Designing a minibinder for NADH-quinone oxidoreductase subunit F

This site on NADH-quinone oxidoreductase subunit F from Tissierella mixes oily methionine and leucine side chains with threonines, a histidine, exposed backbone groups and charged residues. A binder has to cover the oily surface without stranding polar groups away from water. All structures here are computed, and every binding outcome is a prediction drawn from them rather than a measurement.

The target sequence, possibly one domain of the protein: MAVKVKICMGTHCTMMGNLNLQESLENLQLEYPEQIEIEAIKCLKFCKGDKAPVVELNGKIITNASAEKIVSEIIELVK

The starting binder, 94 residues long: SLSLKEMLKLADKLDDAKDPDEFVETGLKIVVGMLENPKYEKYTGAHKAMAALQPLDKFSEKKAKEIIERLRKLLKKKGIKDEDFDEAVRFVMN

Structure prediction before any mutation:
């Protein structure tokens, strides 16, 4: 079962660097072939500035998502 | 160039925009701010345009189409190609 990552590209999340997170996850995807699915999505409506950036990881909404936190969680899920 | 705090205030203003004029004015300021700031240098024209096109779903279909075409013209003058703008529209409308 692949880990499904949805990266919010709403206005606040984009300003907070979620494109850079997407690049980091695309690199991680190369290390774990067929184990990570990445999708950019429009605003999830959680993303006022104090909650951005937002990521959905296997259906779970993560607010104030740092790249370090998201990468660590994905690695734990893919072993 | 604008600080991240100032840019985030523009994002709040876009969320709160009450009519097409306010939305278009704010959206243009957001894209110009991104174009002028090295922080967003790696962002494509499509990614910058996407930041200005959300949240359109609060407007009627007719008002949303008006906003889209007004922003297309303004952003084209700022160097955002039609191909990138179309990609952004597809993203936010799907």
């Amino acid at each position: 079962m692949a880990v499904k990552v949805k990266i919010c590209m709403g206005t606040h999340c984009t300003m907070m660097g979620n494109l850079n997170l997407q690049e980091s996850l695309e690199n991680l995807q190369l290390e774990y072939p067929e184990q990570i699915e990445i999708e950019a999505i429009k605003c999830l409506k959680f993303c006022k500035g104090d909650k951005a950036p937002v990521v959905e990881l296997n259906g779970k909404i993560i607010t104030n998502a740092s790249a370090e936190k998201i990468v660590s969680e994905i690695i734990e899920l893919v072993k | 160039s604008l600080s991240l705090k100032e840019m985030l205030k523009l994002a709040d203003k876009l969320d709160d925009a009450k009519d097409p004029d306010e939305f278009v004015e704010t959206g243009l300021k957001i894209v110009v701010g991104m174009l002028e700031n090295p922080k967003y240098e790696k962002y494509t024209g499509a990614h910058k345009a996407m930041a200005a096109l959300q949240p359109l779903d609060k407007f009627s279909e007719k008002k949303a189409k008006e906003i889209i075409e007004r922003l297309r013209k303004l952003l084209k003058k700022k160097g955002i190609k039609d191909e990138d703008f179309d990609e952004a529209v597809r993203f936010v409308m799907n």

The binder's first helix lies against target T11, H12, M15 and M16, its third runs past target L19 and M9, and its fifth meets target residues 40 to 42. Each mutant is made from, and compared with, the baseline, meaning the best design so far. Changes always refer to the binder.

After A51L, predicted affinity for the target is lower. This third-helix position keeps its backbone hydrogen bond to target T11, and leucine adds contact with target T11, T14 and M15. However, binder Y40 stops resting against target M15, suggesting that the extra bulk disturbs the surrounding fit.

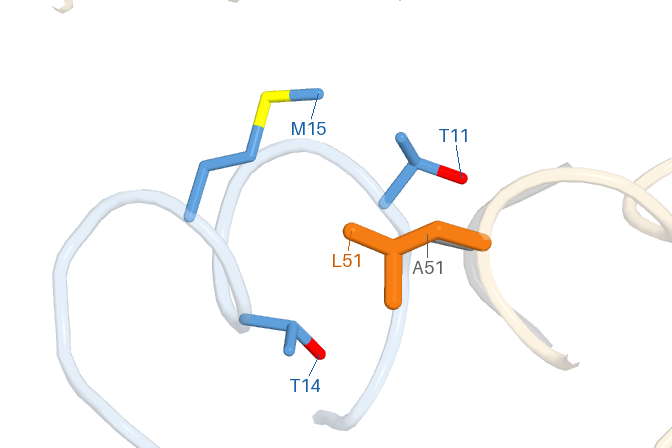
A51L beside target T11, T14 and M15, with the old side chain gray, the new one orange and target residues blue. Here and below, any dashes link polar atoms that lie close in one sampled model; the discussion ignores those that don't recur across predictions.

F91Y diminishes modelled affinity relative to the baseline. The fifth-helix phenylalanine covers target M9, A40, I41 and K42. Tyrosine gains a hydrogen bond to the target I41 backbone but loses A40, so the hydroxyl may not repay the cost of shedding water and shifting the ring.

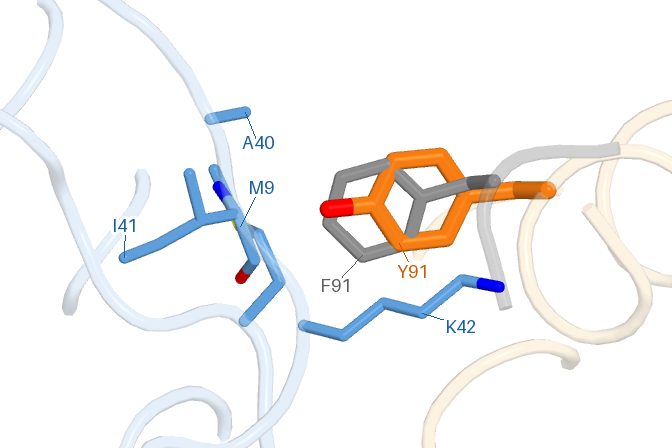
F91Y with target M9, A40, I41 and K42.

For the L71A mutant, predicted affinity improves. Neither side chain at this fourth-helix position makes lasting contact with the target, so the effect is presumably indirect. Binder M34 now meets target T14 and M15, and binder K39 bonds to the target M15 backbone. Meanwhile binder A11 and I30 leave target M15, and binder H47 leaves target L19. L71A joins the baseline.

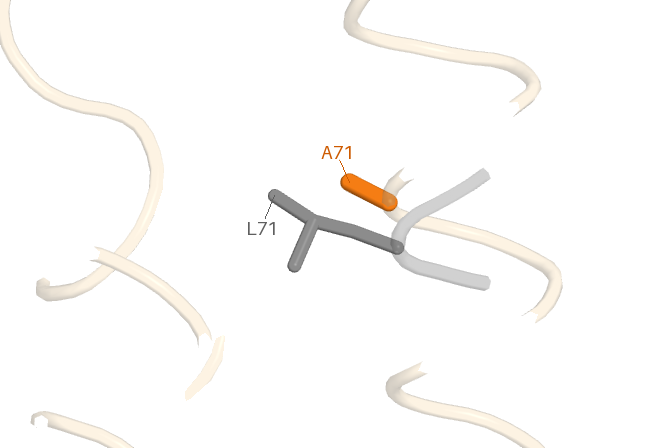
L71A, with no target residue near enough to draw.

After L4M/Q54R, computed affinity is much lower. In the first helix, methionine keeps leucine's contact with target M16 but loses M15. In the third, glutamine bonds to the backbone of target M9 and C43, whereas arginine drops C43 and lies along M9 and G10. Either change could be responsible.

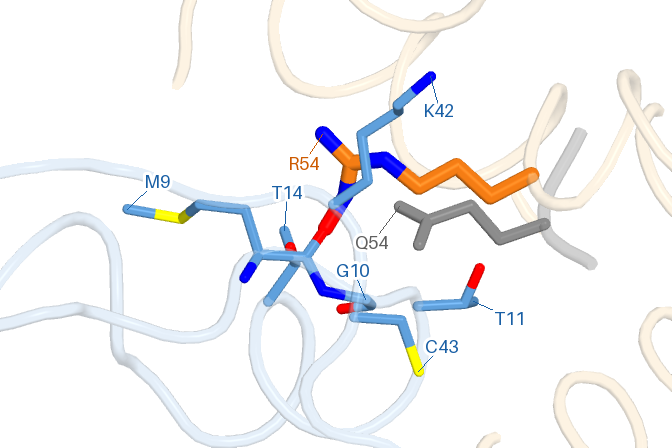
Q54R with target M9, G10, T11, T14, K42 and C43.

K42G/K81S leaves predicted affinity below the baseline. Binder K42, in a loop, forms a salt bridge with target E23, while glycine only grazes target L19. Loop position 81 stays clear of the target before and after, making the lost charge pair the likelier cause.

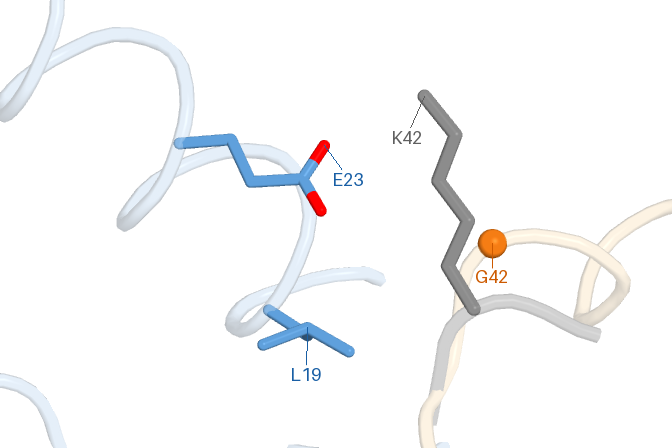
K42G with target L19 and E23.

For the K48I mutant, modelled affinity declines. Neither side chain engages the target from this third-helix position, so direct contacts offer no explanation. Elsewhere, binder M34 lets go while binder A11, I30 and H47 regain their earlier contacts. The same rearrangement accompanies the unrelated changes just described, so it says little about this one.

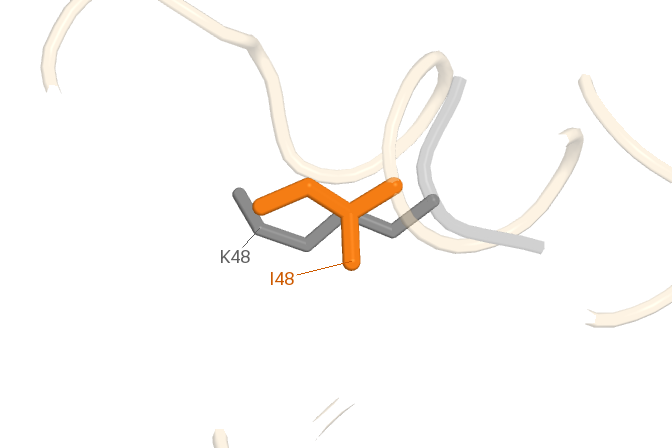
K48I, with no target residue within drawing range.

After K42G alone, predicted affinity is lower. The salt bridge to target E23 disappears again, and K81S is not needed for the decline. The missing charge is a plausible reason, although glycine may also loosen the loop.

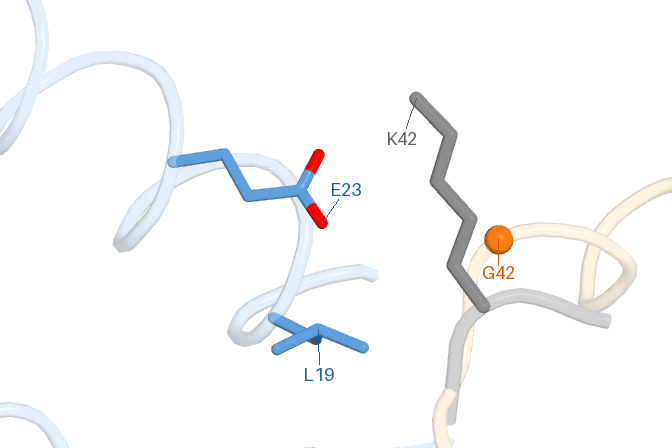
K42G on its own, beside target L19 and E23.

With L14F/K42V, computed affinity falls far below the baseline. First-helix position 14 only skims target T11 with either side chain. Valine brushes target L19 and N20 but, like glycine, cannot pair with E23. The larger drop could come from valine, phenylalanine or both.

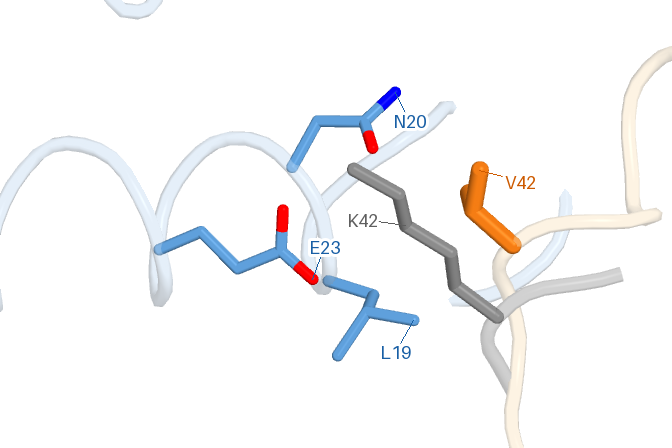
K42V with target L19, N20 and E23.

For the A11M/A51S mutant, predicted affinity declines sharply. Binder A11 sits against target T11 and H12, and binder A51 against target T14. The mutant has no reliably modelled binding position, so its contacts cannot be read. Crowding by methionine or an unsatisfied serine hydroxyl is possible, but the two are not separated.

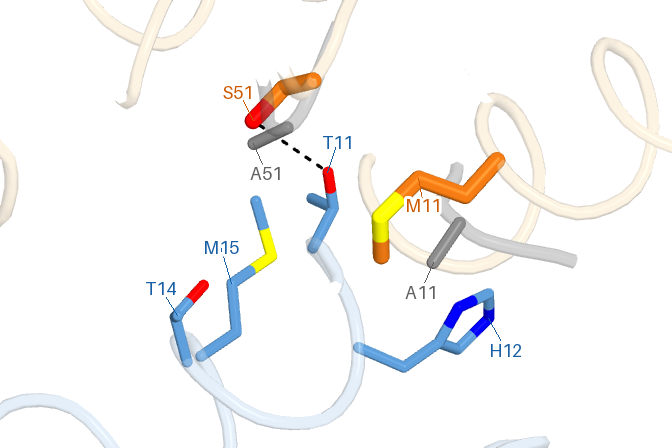
A11M/A51S with target T11, H12, T14 and M15.

After M34Q, modelled affinity is lower. The second-helix methionine covers target T14 and M15, while the similarly sized but polar glutamine makes no persistent contact. Binder K39, Y40 and Y43 also lose hydrogen bonds to the target backbone. A nonpolar side chain here probably helps seat that neighboring loop.

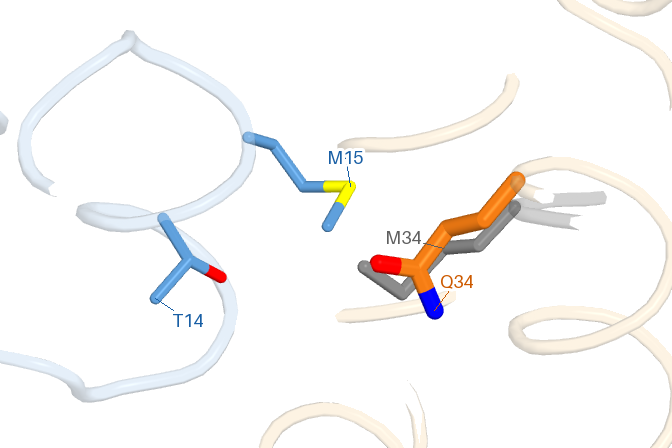
M34Q with target T14 and M15.

Y43H/Q54A raises predicted affinity above the baseline. The loop tyrosine touches target T14 and L19 and hydrogen-bonds to the backbone of T14, N18 and L19, as well as to N18 itself. Histidine keeps only the L19 contact. Alanine gives up glutamine's bonds to the target M9 and C43 backbone and settles against G10, while binder H47 regains target L19 and binder A51 gains side-chain contact with target T11. Smaller residues may allow a closer fit that outweighs the lost bonds, though neither change can be credited alone. Both join L71A in the baseline.

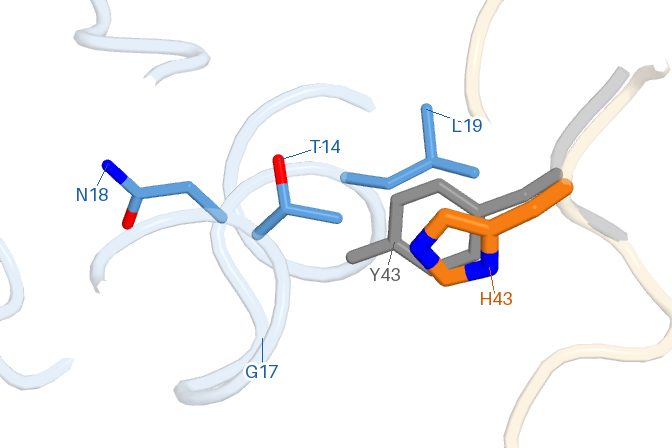
Y43H with target T14, G17, N18 and L19.

For the D12P/F91G mutant, computed affinity declines steeply, and the model cannot place the binder with confidence. The changes remove binder D12's hydrogen bond to target H12 and the ring covering target M9, A40, I41 and K42. Proline and glycine also tend to destabilize helices.

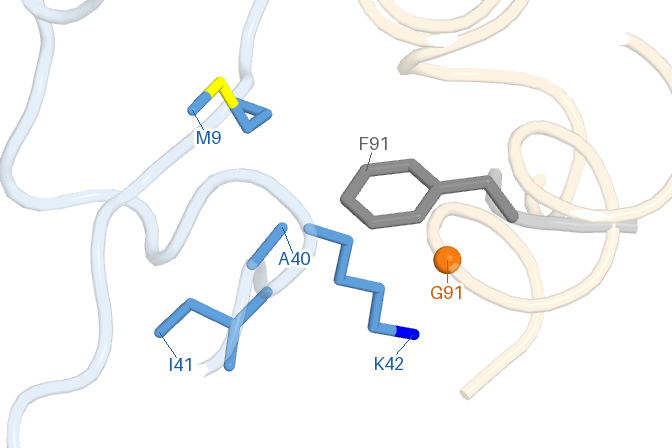
F91G with target M9, A40, I41 and K42.

After A51Q/D57V, predicted affinity is much lower, again without a dependable model of the complex. Glutamine puts a long polar group where alanine fits against target T11 and T14. Valine removes the third-helix aspartate's salt bridges to target K42 and K45. Crowding, lost charge or both could account for the result.

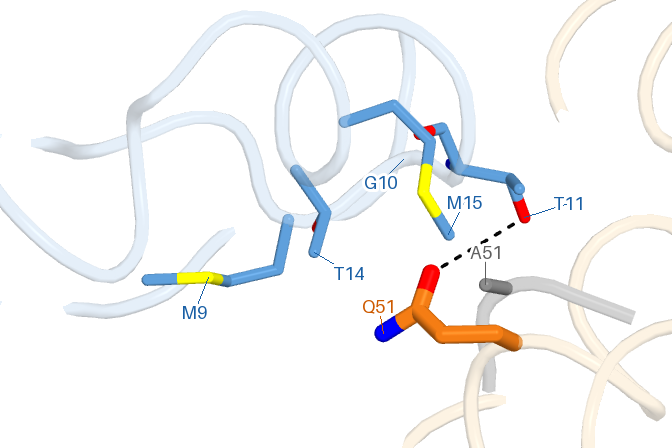
A51Q with target M9, G10, T11, T14 and M15.

L8F reduces modelled affinity relative to the baseline. The first-helix ring keeps leucine's contacts with target H12, M15 and M16 and extends to G49 and A52. Yet binder L4 loses target M16, binder A51 loses target T14, and binder A54 loses target G10. The larger residue seems to prop the surfaces apart.

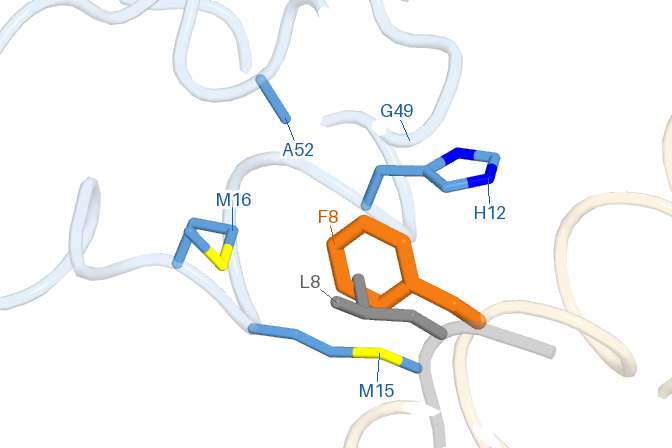
L8F with target H12, M15, M16, G49 and A52.

For the F91H mutant, predicted affinity declines sharply. Histidine still meets target A40, I41 and K42 but loses M9, and binder M34 leaves target M15. Together with the tyrosine result, this suggests that the patch prefers a fully nonpolar ring.

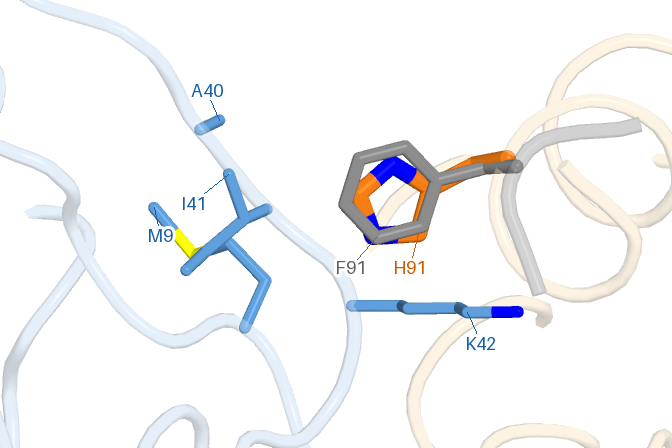
F91H with target M9, A40, I41 and K42.

After D12P alone, computed affinity is much lower. Proline only grazes target H12, where aspartate forms a hydrogen bond. Along the same helix, binder L4 loses target M15 and M16, and binder D16 loses its salt bridge to target K48. Proline probably distorts the helix, so the missing bond may be only part of the cost.

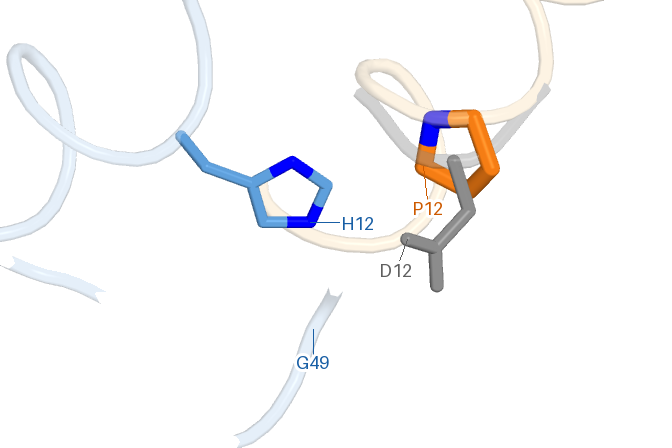
D12P with target H12 and G49.

A51V puts predicted affinity below the baseline. Valine keeps the backbone bond to target T11 and the contacts with T11 and T14, so these do not explain the decline. As with leucine, the space may be too tight for more than a methyl group.

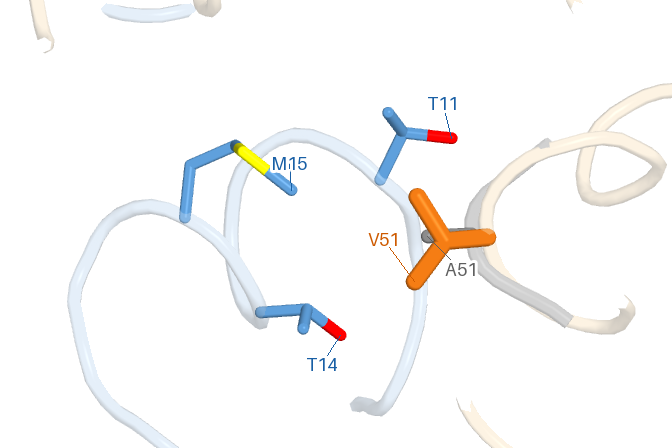
A51V with target T11, T14 and M15.

For the D15S/I30V mutant, modelled affinity holds roughly steady. First-helix position 15 stays at the fringe of target H12 and K48, while second-helix valine meets target T11 more fully than isoleucine does. The pair appears tolerated but is not carried forward.

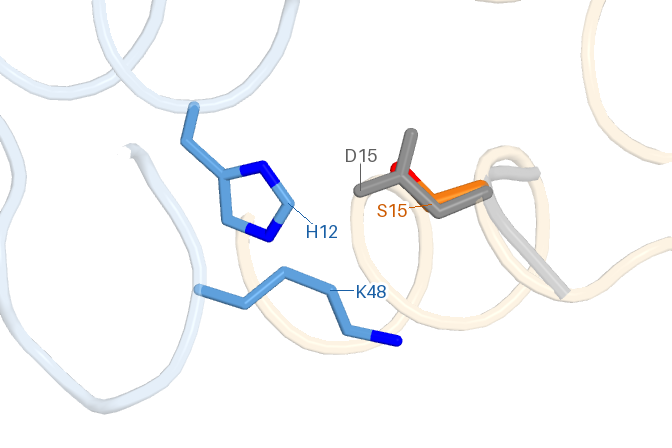
D15S with target H12 and K48.

After H47I/A54T, predicted affinity is much lower. In the third helix, isoleucine keeps histidine's contact with target L19, but threonine only brushes target G10, T11 and C43 where alanine rests on G10. Binder A51 loses its contact with target T14, binder D57 its bridge to target K45, and binder K39 its bond to the target M15 backbone. Either branched residue could be unsettling the helix.

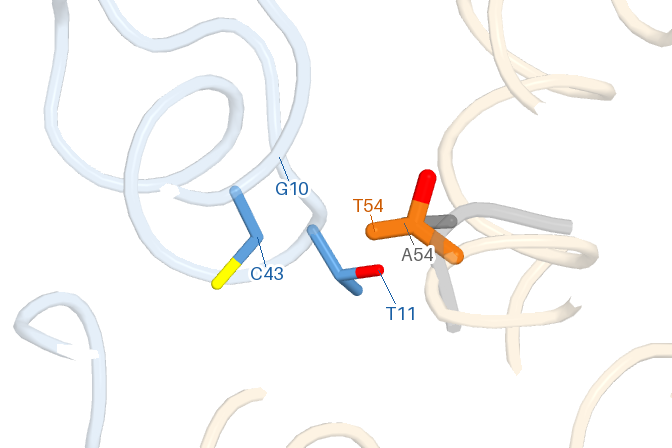
A54T with target G10, T11 and C43.

The best design overall carries Y43H/Q54A/L71A. Its predicted affinity is far better than that of the starting binder, and its interface is modelled with confidence.

Its sequence: SLSLKEMLKLADKLDDAKDPDEFVETGLKIVVGMLENPKYEKHTGAHKAMAALAPLDKFSEKKAKEIIERARKLLKKKGIKDEDFDEAVRFVMN

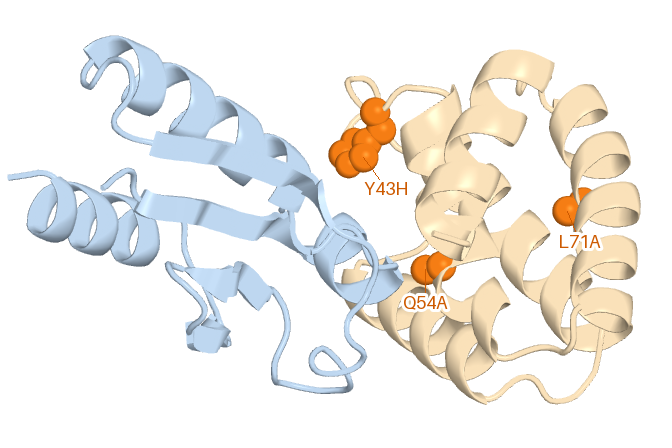
The final complex, with the target pale blue, the binder pale orange and side chains that differ from the start as orange spheres.

The predictions favor nonpolar cover around target M15 and M16, supplied by binder L4, M7, L8, M34 and Y40, and a phenylalanine at binder 91 over target M9, A40, I41 and K42. Facing target G10, T11, H12 and T14, the best design uses alanines at binder 11, 51 and 54, with the clearest evidence for staying small at 51. Binder H43 and H47 cover target L19. Alanine at binder 71 is favored even though it lies away from the interface.

Around this core, the predictions favor keeping the polar pairs, especially binder K42 with target E23 and binder D12 with target H12. Binder D16 pairs with target K48, binder D57 with target K42 and K45, and binder K39 with the target M15 backbone, though none of these is tested alone. The changes to avoid, by these predictions, are extra bulk at binder 8 or 51, polar replacements at 34 or 91, loss of the lysine at 42, and proline at 12. On this site, a close modelled fit appears to matter more than added contacts or hydrogen bonds.